Substitutions in a minibinder against molybdopterin-guanine dinucleotide biosynthesis protein B

The target was molybdopterin-guanine dinucleotide biosynthesis protein B from a Myxococcales bacterium.

Target sequence: MRLLGVVGESDSGKTTLIEGLVGRLVARGRVVHAVKRTHHDVDVDRPGKDSWRHRKAGASVVALVTPTRVCVVHELGEQPQPTLIEVCRSLGPCDVVLVEGWRDGDHPRLEVAEGQVTPRVGRDGGPWSRDDLDAIADFVDAWVEDDRESQGACGA

Starting binder sequence: MRIQLILRDGRGRALYVEFGSLEELAEYVRSVRDPEDREIMEMMVAVVREMIERGARNIRAEVYLPDLSNQ

Predicted complex (target, then binder):
């Protein structure tokens, strides 16, 4: 599994780029997950604070079931928030996870700026127009294949 | 406030989206194109609203859909 960030300013087209890449990578037979966070600020209650102890306690689980769809909602209480890596691993086996945002990490990434996409992944490529989804997908697919080679090919 | 939304399909694909507010979640759900996907997800929004009204600050919703590629 490889983690690939997609970072850029608001309205730079990150979401559209990810949607286009997912479609193209899936069409090439890759198993692809995506991860998105819509804000940076998280209200984190620390264990042991008085305000935390006065909140209504109690996990609840609600299931919504139709003939073709299921939704399960959990209230998690004081459970620790997962790290990005924990989130990605929890999604199950895949070839690549595309992560929208998460600027603070040092993981490999595509940078989207001024209508262009520039890879920061340790493999030469780009920049490409943001609209050149086929070229970007070719690059990502080759980068994913390099990971399979590096994980087991040489044994060193 | 943290709301984790995980969409899964029958092909082993997953989409994780994290929101900082109910309003962000509701806006995302209104943009869902498939009407059956949107319907169950709007029911989920109503459940999340009730949990928040009771004081929930940390919520995870998992939605199993037939196909994510139609999103």
């Amino acid at each position: 599994m490889r983690l690939l960030g997609v970072v850029g300013e608001s309205d730079s087209g990150k979401t559209t780029l990810i949607e286009g890449l997912v479609g193209r990578l899936v069409a090439r037979g890759r198993v692809v997950h995506a991860v998105k966070r819509t804000h940076h600020d998280v209200d984190v209650d620390r264990p042991g604070k008085d305000s935390w102890r006065h909140r209504k306690a109690g996990a609840s689980v609600v299931a919504l079931v139709t003939p073709t769809r299921v939704c399960v909602v959990h209230e998690l209480g004081e459970q620790p928030q997962p790290t990005l890596i924990e989130v990605c691993r929890s999604l199950g086996p895949c070839d690549v996870v595309l992560v929208e945002g998460w600027r603070d990490g040092d993981h490999p990434r595509l940078e989207v700026a001024e209508g262009q996409v520039t890879p920061r992944v340790g493999r030469d490529g780009g920049p490409w127009s943001r609209d050149d989804l086929d070229a970007i997908a070719d690059f990502v697919d080759a980068w994913v294949e390099d990971d399979r080679e590096s994980q087991g090919a040489c044994g060193a | 406030m943290r709301i984790q939304l995980i969409l899964r399909d029958g092909r082993g694909r997953a989409l994780y989206v994290e929101f900082g507010s109910l309003e962000e979640l509701a806006e995302y759900v209104r943009s869902v194109r498939d009407p059956e996907d949107r319907e169950i997800m709007e029911m989920m929004v109503a459940v999340v609203r009730e949990m928040i009204e009771r004081g929930a600050r940390n919520i995870r919703a998992e939605v199993y859909l037939p196909d994510l590629s139609n999103q």

All structures and changes in binding described here were computed predictions, not laboratory measurements.

Edited by I40F, the binder was predicted to bind about as strongly as before. In its second helix, I40 lay against target L64, T66, R69, V70 and C71, and phenylalanine covered the same patch. The site apparently tolerated a larger nonpolar side chain, but the starting sequence remained the working design.

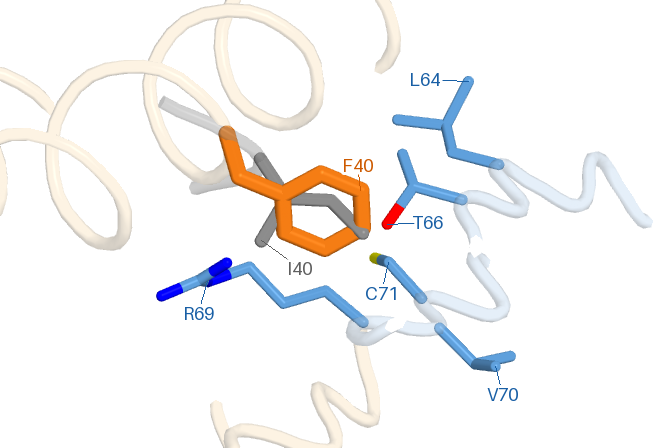
Binder I40F is shown beside target L64, T66, R69, V70 and C71, with the old side chain gray, the new one orange and target residues blue. These views use one predicted model apiece and draw its polar contacts as dashes; the description keeps to bonds found in a majority of the models.

The R2Q+I40R variant was judged a probably worse binder. Glutamine at position 2, in the first strand, kept the contacts with target Q81. Arginine at 40, however, gave up the packing and brought a positive charge near target R69, while binder E18 lost backbone hydrogen bonds to target K36 and T38. Repulsion and lost packing were plausible causes, although neither substitution was tested alone.

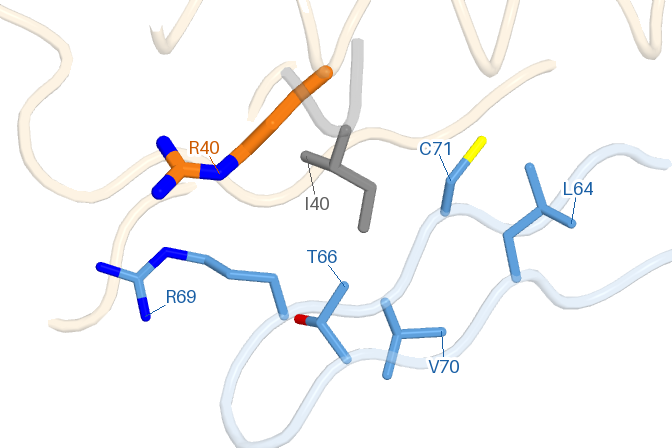
Binder I40R is shown with target L64, T66, R69, V70 and C71.

Once M51R+R60L was introduced, the predicted binding weakened. M51, in the binder's second helix, had packed against target V62, V73 and E75; arginine exchanged this for a salt bridge to E75. In the third strand, L60 kept the backbone hydrogen bond to target H74 and added packing against it. The salt bridge may have been poor compensation for uncovering the valines, but either substitution could have been responsible.

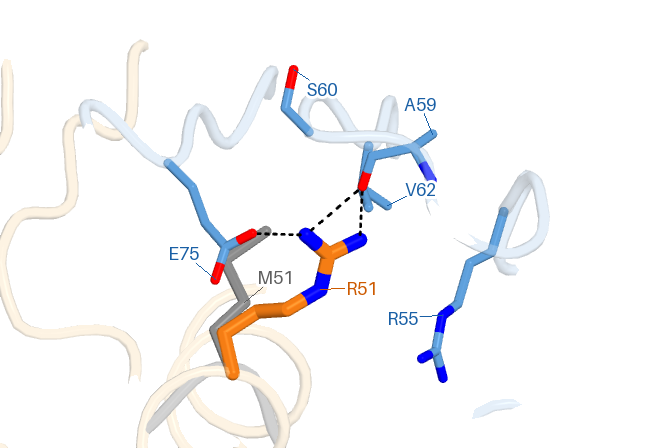
Binder M51R is shown near target V62 and E75, with the old binder laid onto the new pose.

For the R60H variant, the computed strength of binding fell. Like leucine, histidine preserved the backbone bond to target H74 and the contact with L76, and also packed against H74. These contacts did not explain the decline, but both variants lacking R60 had fared worse.

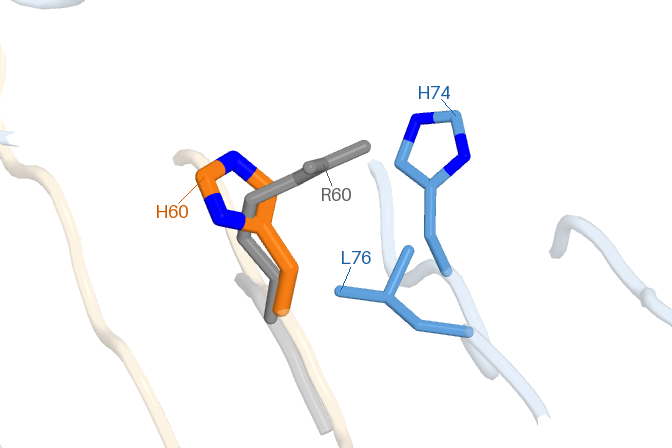
Binder R60H is shown with target H74 and L76.

With V17I+E36T in place, the target was predicted to be engaged about as well as by the working design. In the binder's second strand, isoleucine rested on target K36 as valine had. In the second helix, threonine still touched target R69 but lost the salt bridge. That bridge seemed dispensable, perhaps because binder D34 and D37 also offered R69 negative charge. Neither substitution was kept.

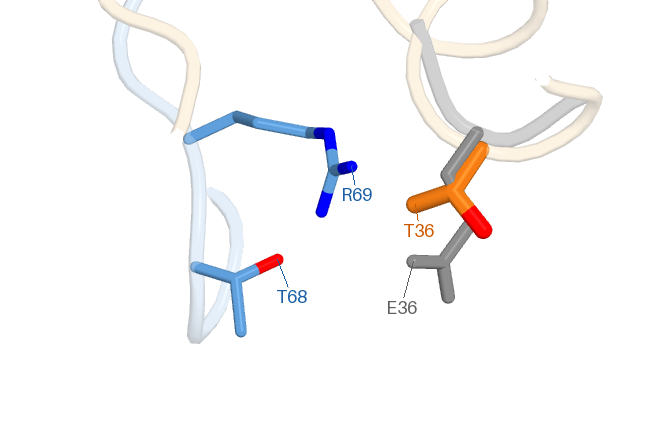
Binder E36T is shown with target T68 and R69.

With R2Y+E62W installed, the modelled binder proved inferior. Tyrosine traded the hydrogen bond to target Q81 for one to the Q79 backbone and added packing on L76. In the third strand, W62 retained the backbone bond to target V72 but gained nothing from its large ring. Both substitutions removed a charge, though the contacts gave no clear cause.

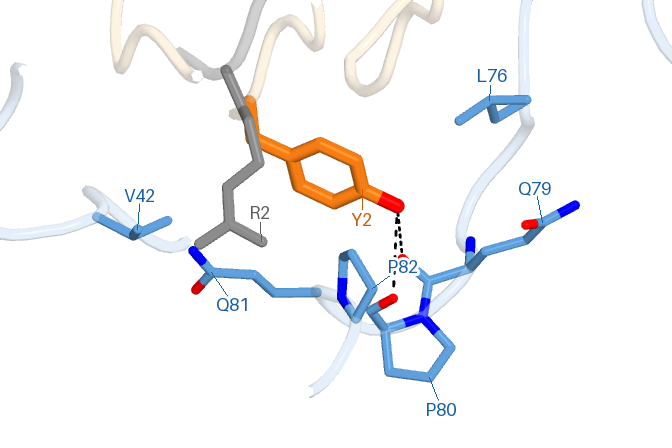
Binder R2Y is shown near target L76, Q79 and Q81.

Edited by R13K, the binder was expected to bind less strongly. R13, in the loop before the second strand, had only grazed target V26, V32 and H33, and lysine grazed just V32 and H33. The positive charge was conserved, and so faint a change in contact offered little explanation.

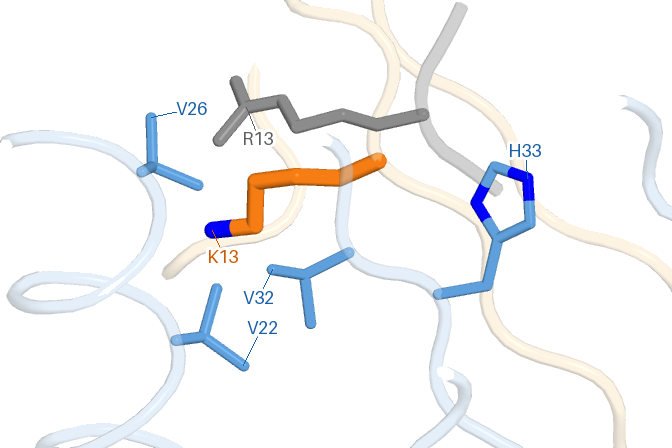
Binder R13K is shown near target V26, V32 and H33.

Q4E was assessed as a probably neutral change and was not retained. Glutamine and glutamate at this first-strand position both made only marginal contact with target L76 and P82, consistent with a site at the edge of the interface.

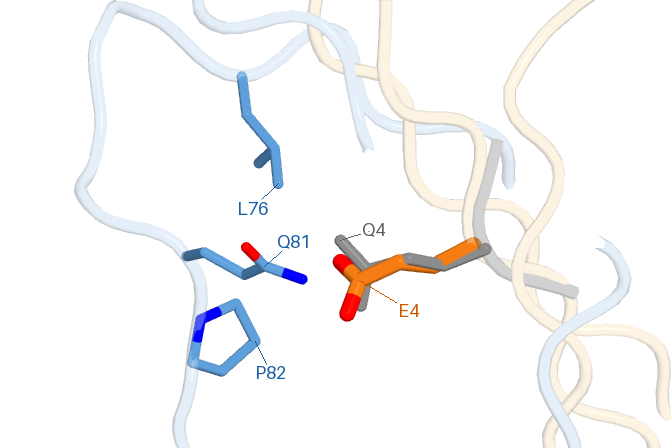
Binder Q4E is shown with target L76, Q81 and P82.

Once R13N+F19M was introduced, the binder became tighter in the prediction, and this variant became the working design. N13 packed against target V26 and hydrogen-bonded to the V32 backbone. Nearby, binder G12 took over from A14 in bonding to target H33, and A14 gained a backbone bond to V32. In the second strand, M19 largely withdrew from target T38, on which phenylalanine had rested. A short amide may have suited the target's strand edge better than arginine or lysine, although its effect was not separated from that of F19M.

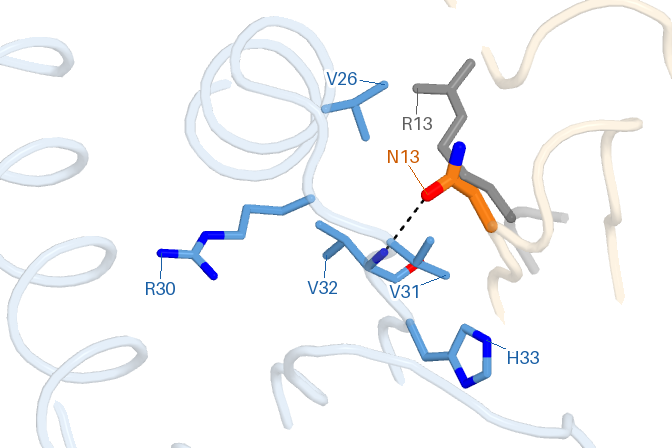
Binder R13N is shown with target V26, V32 and H33.

For the A14L+E18L variant, predicted binding dropped sharply, and the binder could not be placed reliably on the target. Both positions lay in the second strand, which paired with the target's backbone. A14 had fitted against target H33 and L91, while E18 had formed a salt bridge with R37 and a hydrogen bond with Q81. Leucine might have crowded the first site and could not supply the polar side-chain bonds of the second, but the cause remained uncertain.

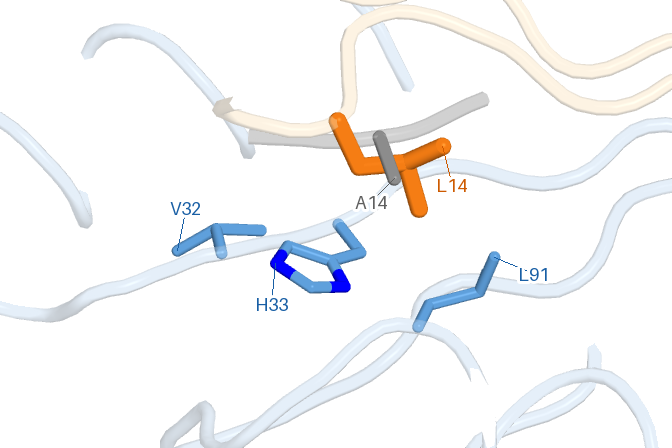
Binder A14L is shown with target V32, H33 and L91.

With Q4E+I40F in place, the target was predicted to be engaged better than by the working design, and both substitutions were carried forward. F40 covered the same patch around target L64 and C71 as isoleucine, and E4 remained peripheral. Elsewhere, binder R57 gained a salt bridge to target D45, while E18 lost its bridge to target R37 and packed on Q81. Each substitution had been neutral in the starting sequence, so the gain seemed to depend on their combination or on the R13N+F19M background.

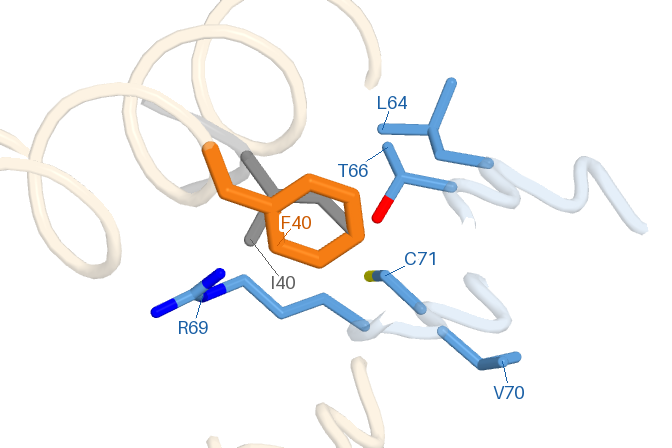
Binder I40F is shown against target L64, T66, R69, V70 and C71.

With R8F+R57K installed, the binder was computed to be inferior. In the first strand, phenylalanine kept the packing on target L91 but could not reproduce the hydrogen bond from R8 to its backbone. In the loop before the third strand, lysine lost the salt bridge to target D45. Either lost polar contact could have contributed.

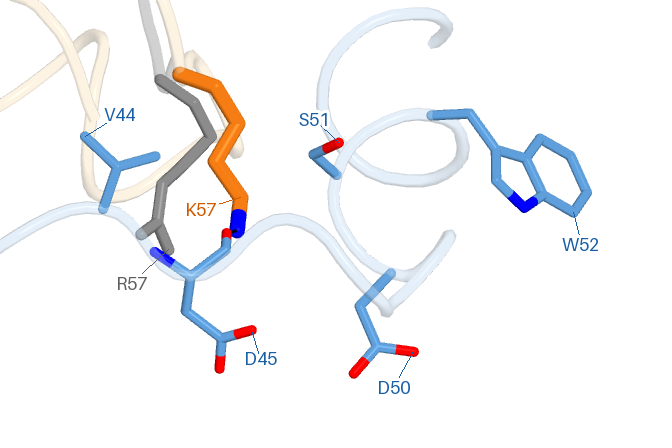
Binder R57K is shown near target D45, D50 and W52.

Edited by R2D, the binder was predicted to hold the target less strongly. R2 had hydrogen-bonded to the backbone of target Q79 and packed on Q81, whereas aspartate scarcely reached Q81. The bridge from binder R57 to target D45 also disappeared. Together with the glutamine and tyrosine variants, this suggested a preference for a long, positive side chain at position 2.

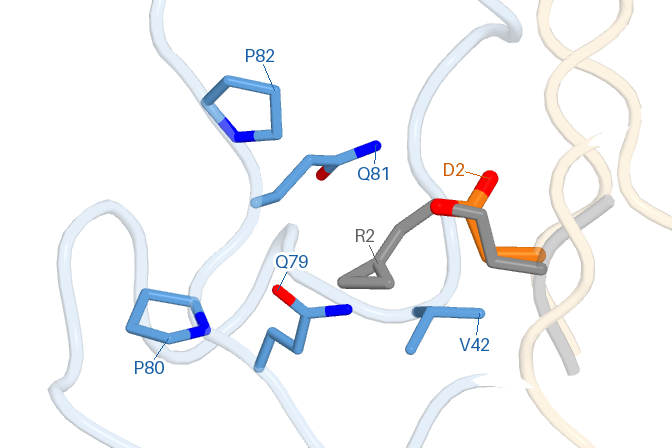
Binder R2D is shown near target Q79, P80 and Q81.

The R8V+G12M variant was rated a probably much worse binder. Valine lost both the hydrogen bond and the packing with target L91, while M12 kept the backbone bond to target H33. The loss at position 8 agreed with the R8F result. Glycine also permits backbone angles unfavorable to other residues, so methionine may have strained the loop as well.

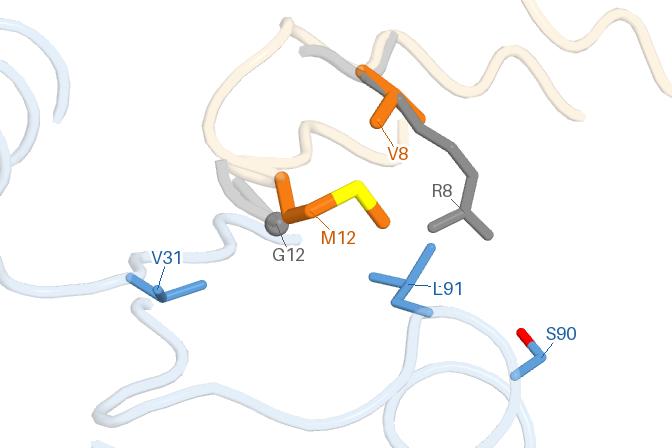
Binder G12M and R8V are shown with target V31, S90 and L91.

Once R57N+S69V was introduced, the modelled binder was neither tighter nor weaker, and the working design stood. Asparagine lost the salt bridge to target D45, and valine, in the binder's C-terminal tail, touched target V26 as serine had. The bridge therefore seemed unimportant, which pointed toward R8F as the likelier cause of the decline with R8F+R57K.

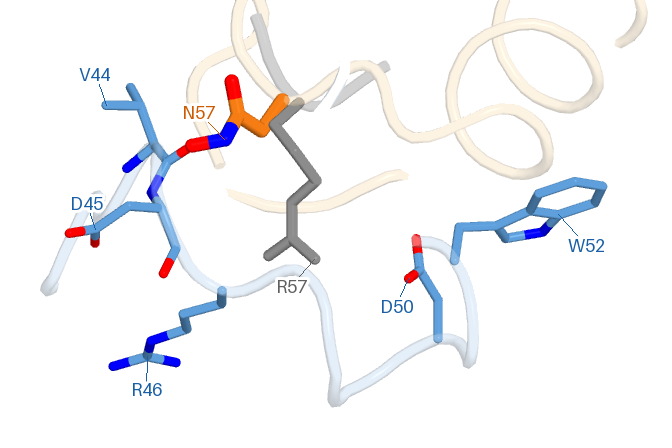
Binder R57N is shown near target D45, D50 and W52.

For the Y64W variant, the predicted strength of binding persisted. Either aromatic residue in the third strand packed against target V70 and bonded to its backbone. The bridge from binder R57 to target D45 vanished, again without evident cost. The substitution was not kept.

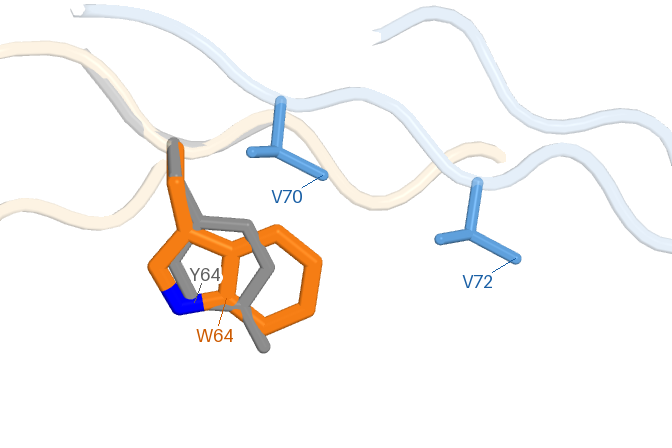
Binder Y64W is shown with target V70 and V72.

With Y16W+D37Q in place, the target was expected to be engaged worse than by the working design. In the second strand, tryptophan preserved the backbone pairing and the packing on target V35, V87 and L91, and extended to K36 and R37. In the second helix, Q37 replaced a salt bridge to target R69 with a hydrogen bond and packing. The lost charge or a poorer fit of the larger ring may have outweighed the added contact.

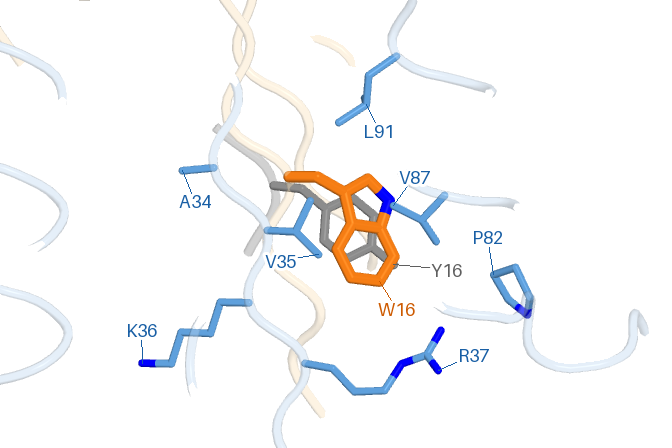
Binder Y16W is shown among target V35, K36, R37, V87 and L91.

With S69P installed, the binder proved superior in the prediction and became the working design. Proline gave up serine's contact with target V26 and made no lasting contact of its own, but binder Q71 now packed against target G23. Since valine at 69 had kept the V26 contact without apparent benefit, proline may have acted by restricting the tail's conformation.

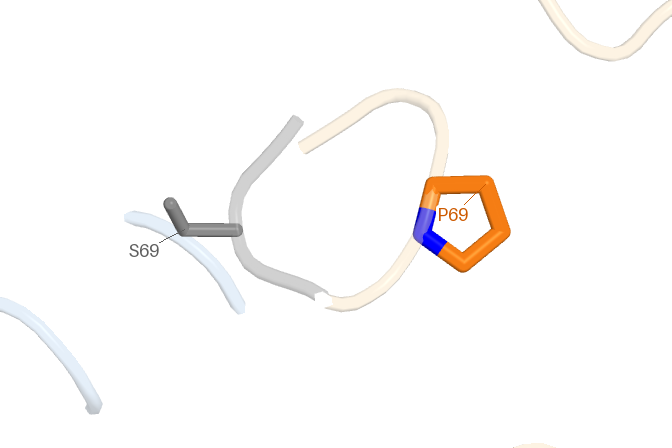
Binder S69P is shown with the old binder laid onto the new pose and no target residue close enough to be drawn.

The best design thus carried Q4E+R13N+F19M+I40F+S69P. It was predicted to bind far better than the starting sequence, with a confidently modelled interface.

Final binder sequence: MRIELILRDGRGNALYVEMGSLEELAEYVRSVRDPEDREFMEMMVAVVREMIERGARNIRAEVYLPDLPNQ

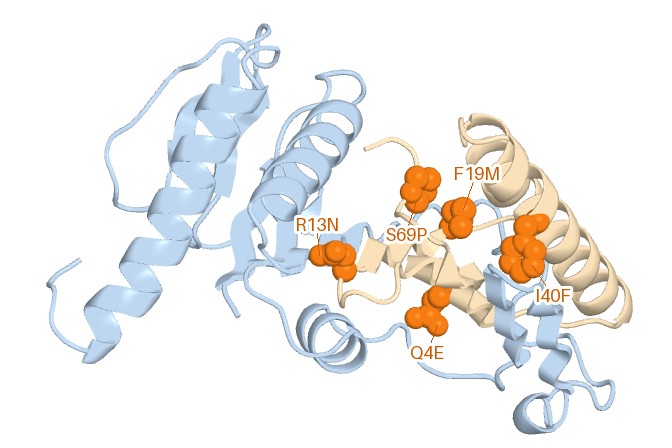
The whole final complex is shown with the target pale blue, the binder pale orange and the side chains that differ from the start as orange spheres.

Overall, the predictions favored a binder that paired with two target strand edges: binder positions 14, 16 and 18 with target V32, A34 and K36, and positions 58, 60, 62 and 64 with target L76, H74, V72 and V70. The binder's second helix covered target V62, L64, C71 and V73 with nonpolar side chains, namely F40 (or isoleucine), M44, V47 and M51. Acidic D34, E36 and D37 met target R69, although E36 appeared replaceable.

The predictions also favored binder arginines at 2, 8 and 60, a short amide at 13 accompanied by M19, and proline at 69. G12, A14, Y16, E18 and E62 were best left alone, on the evidence of paired substitutions only. Position 57 tolerated losing its charge, and position 64 accepted either tyrosine or tryptophan. The changes to avoid were positive charge on the helix's nonpolar face, especially near target R69, acid at position 2, and added bulk at 12, 14 or 16.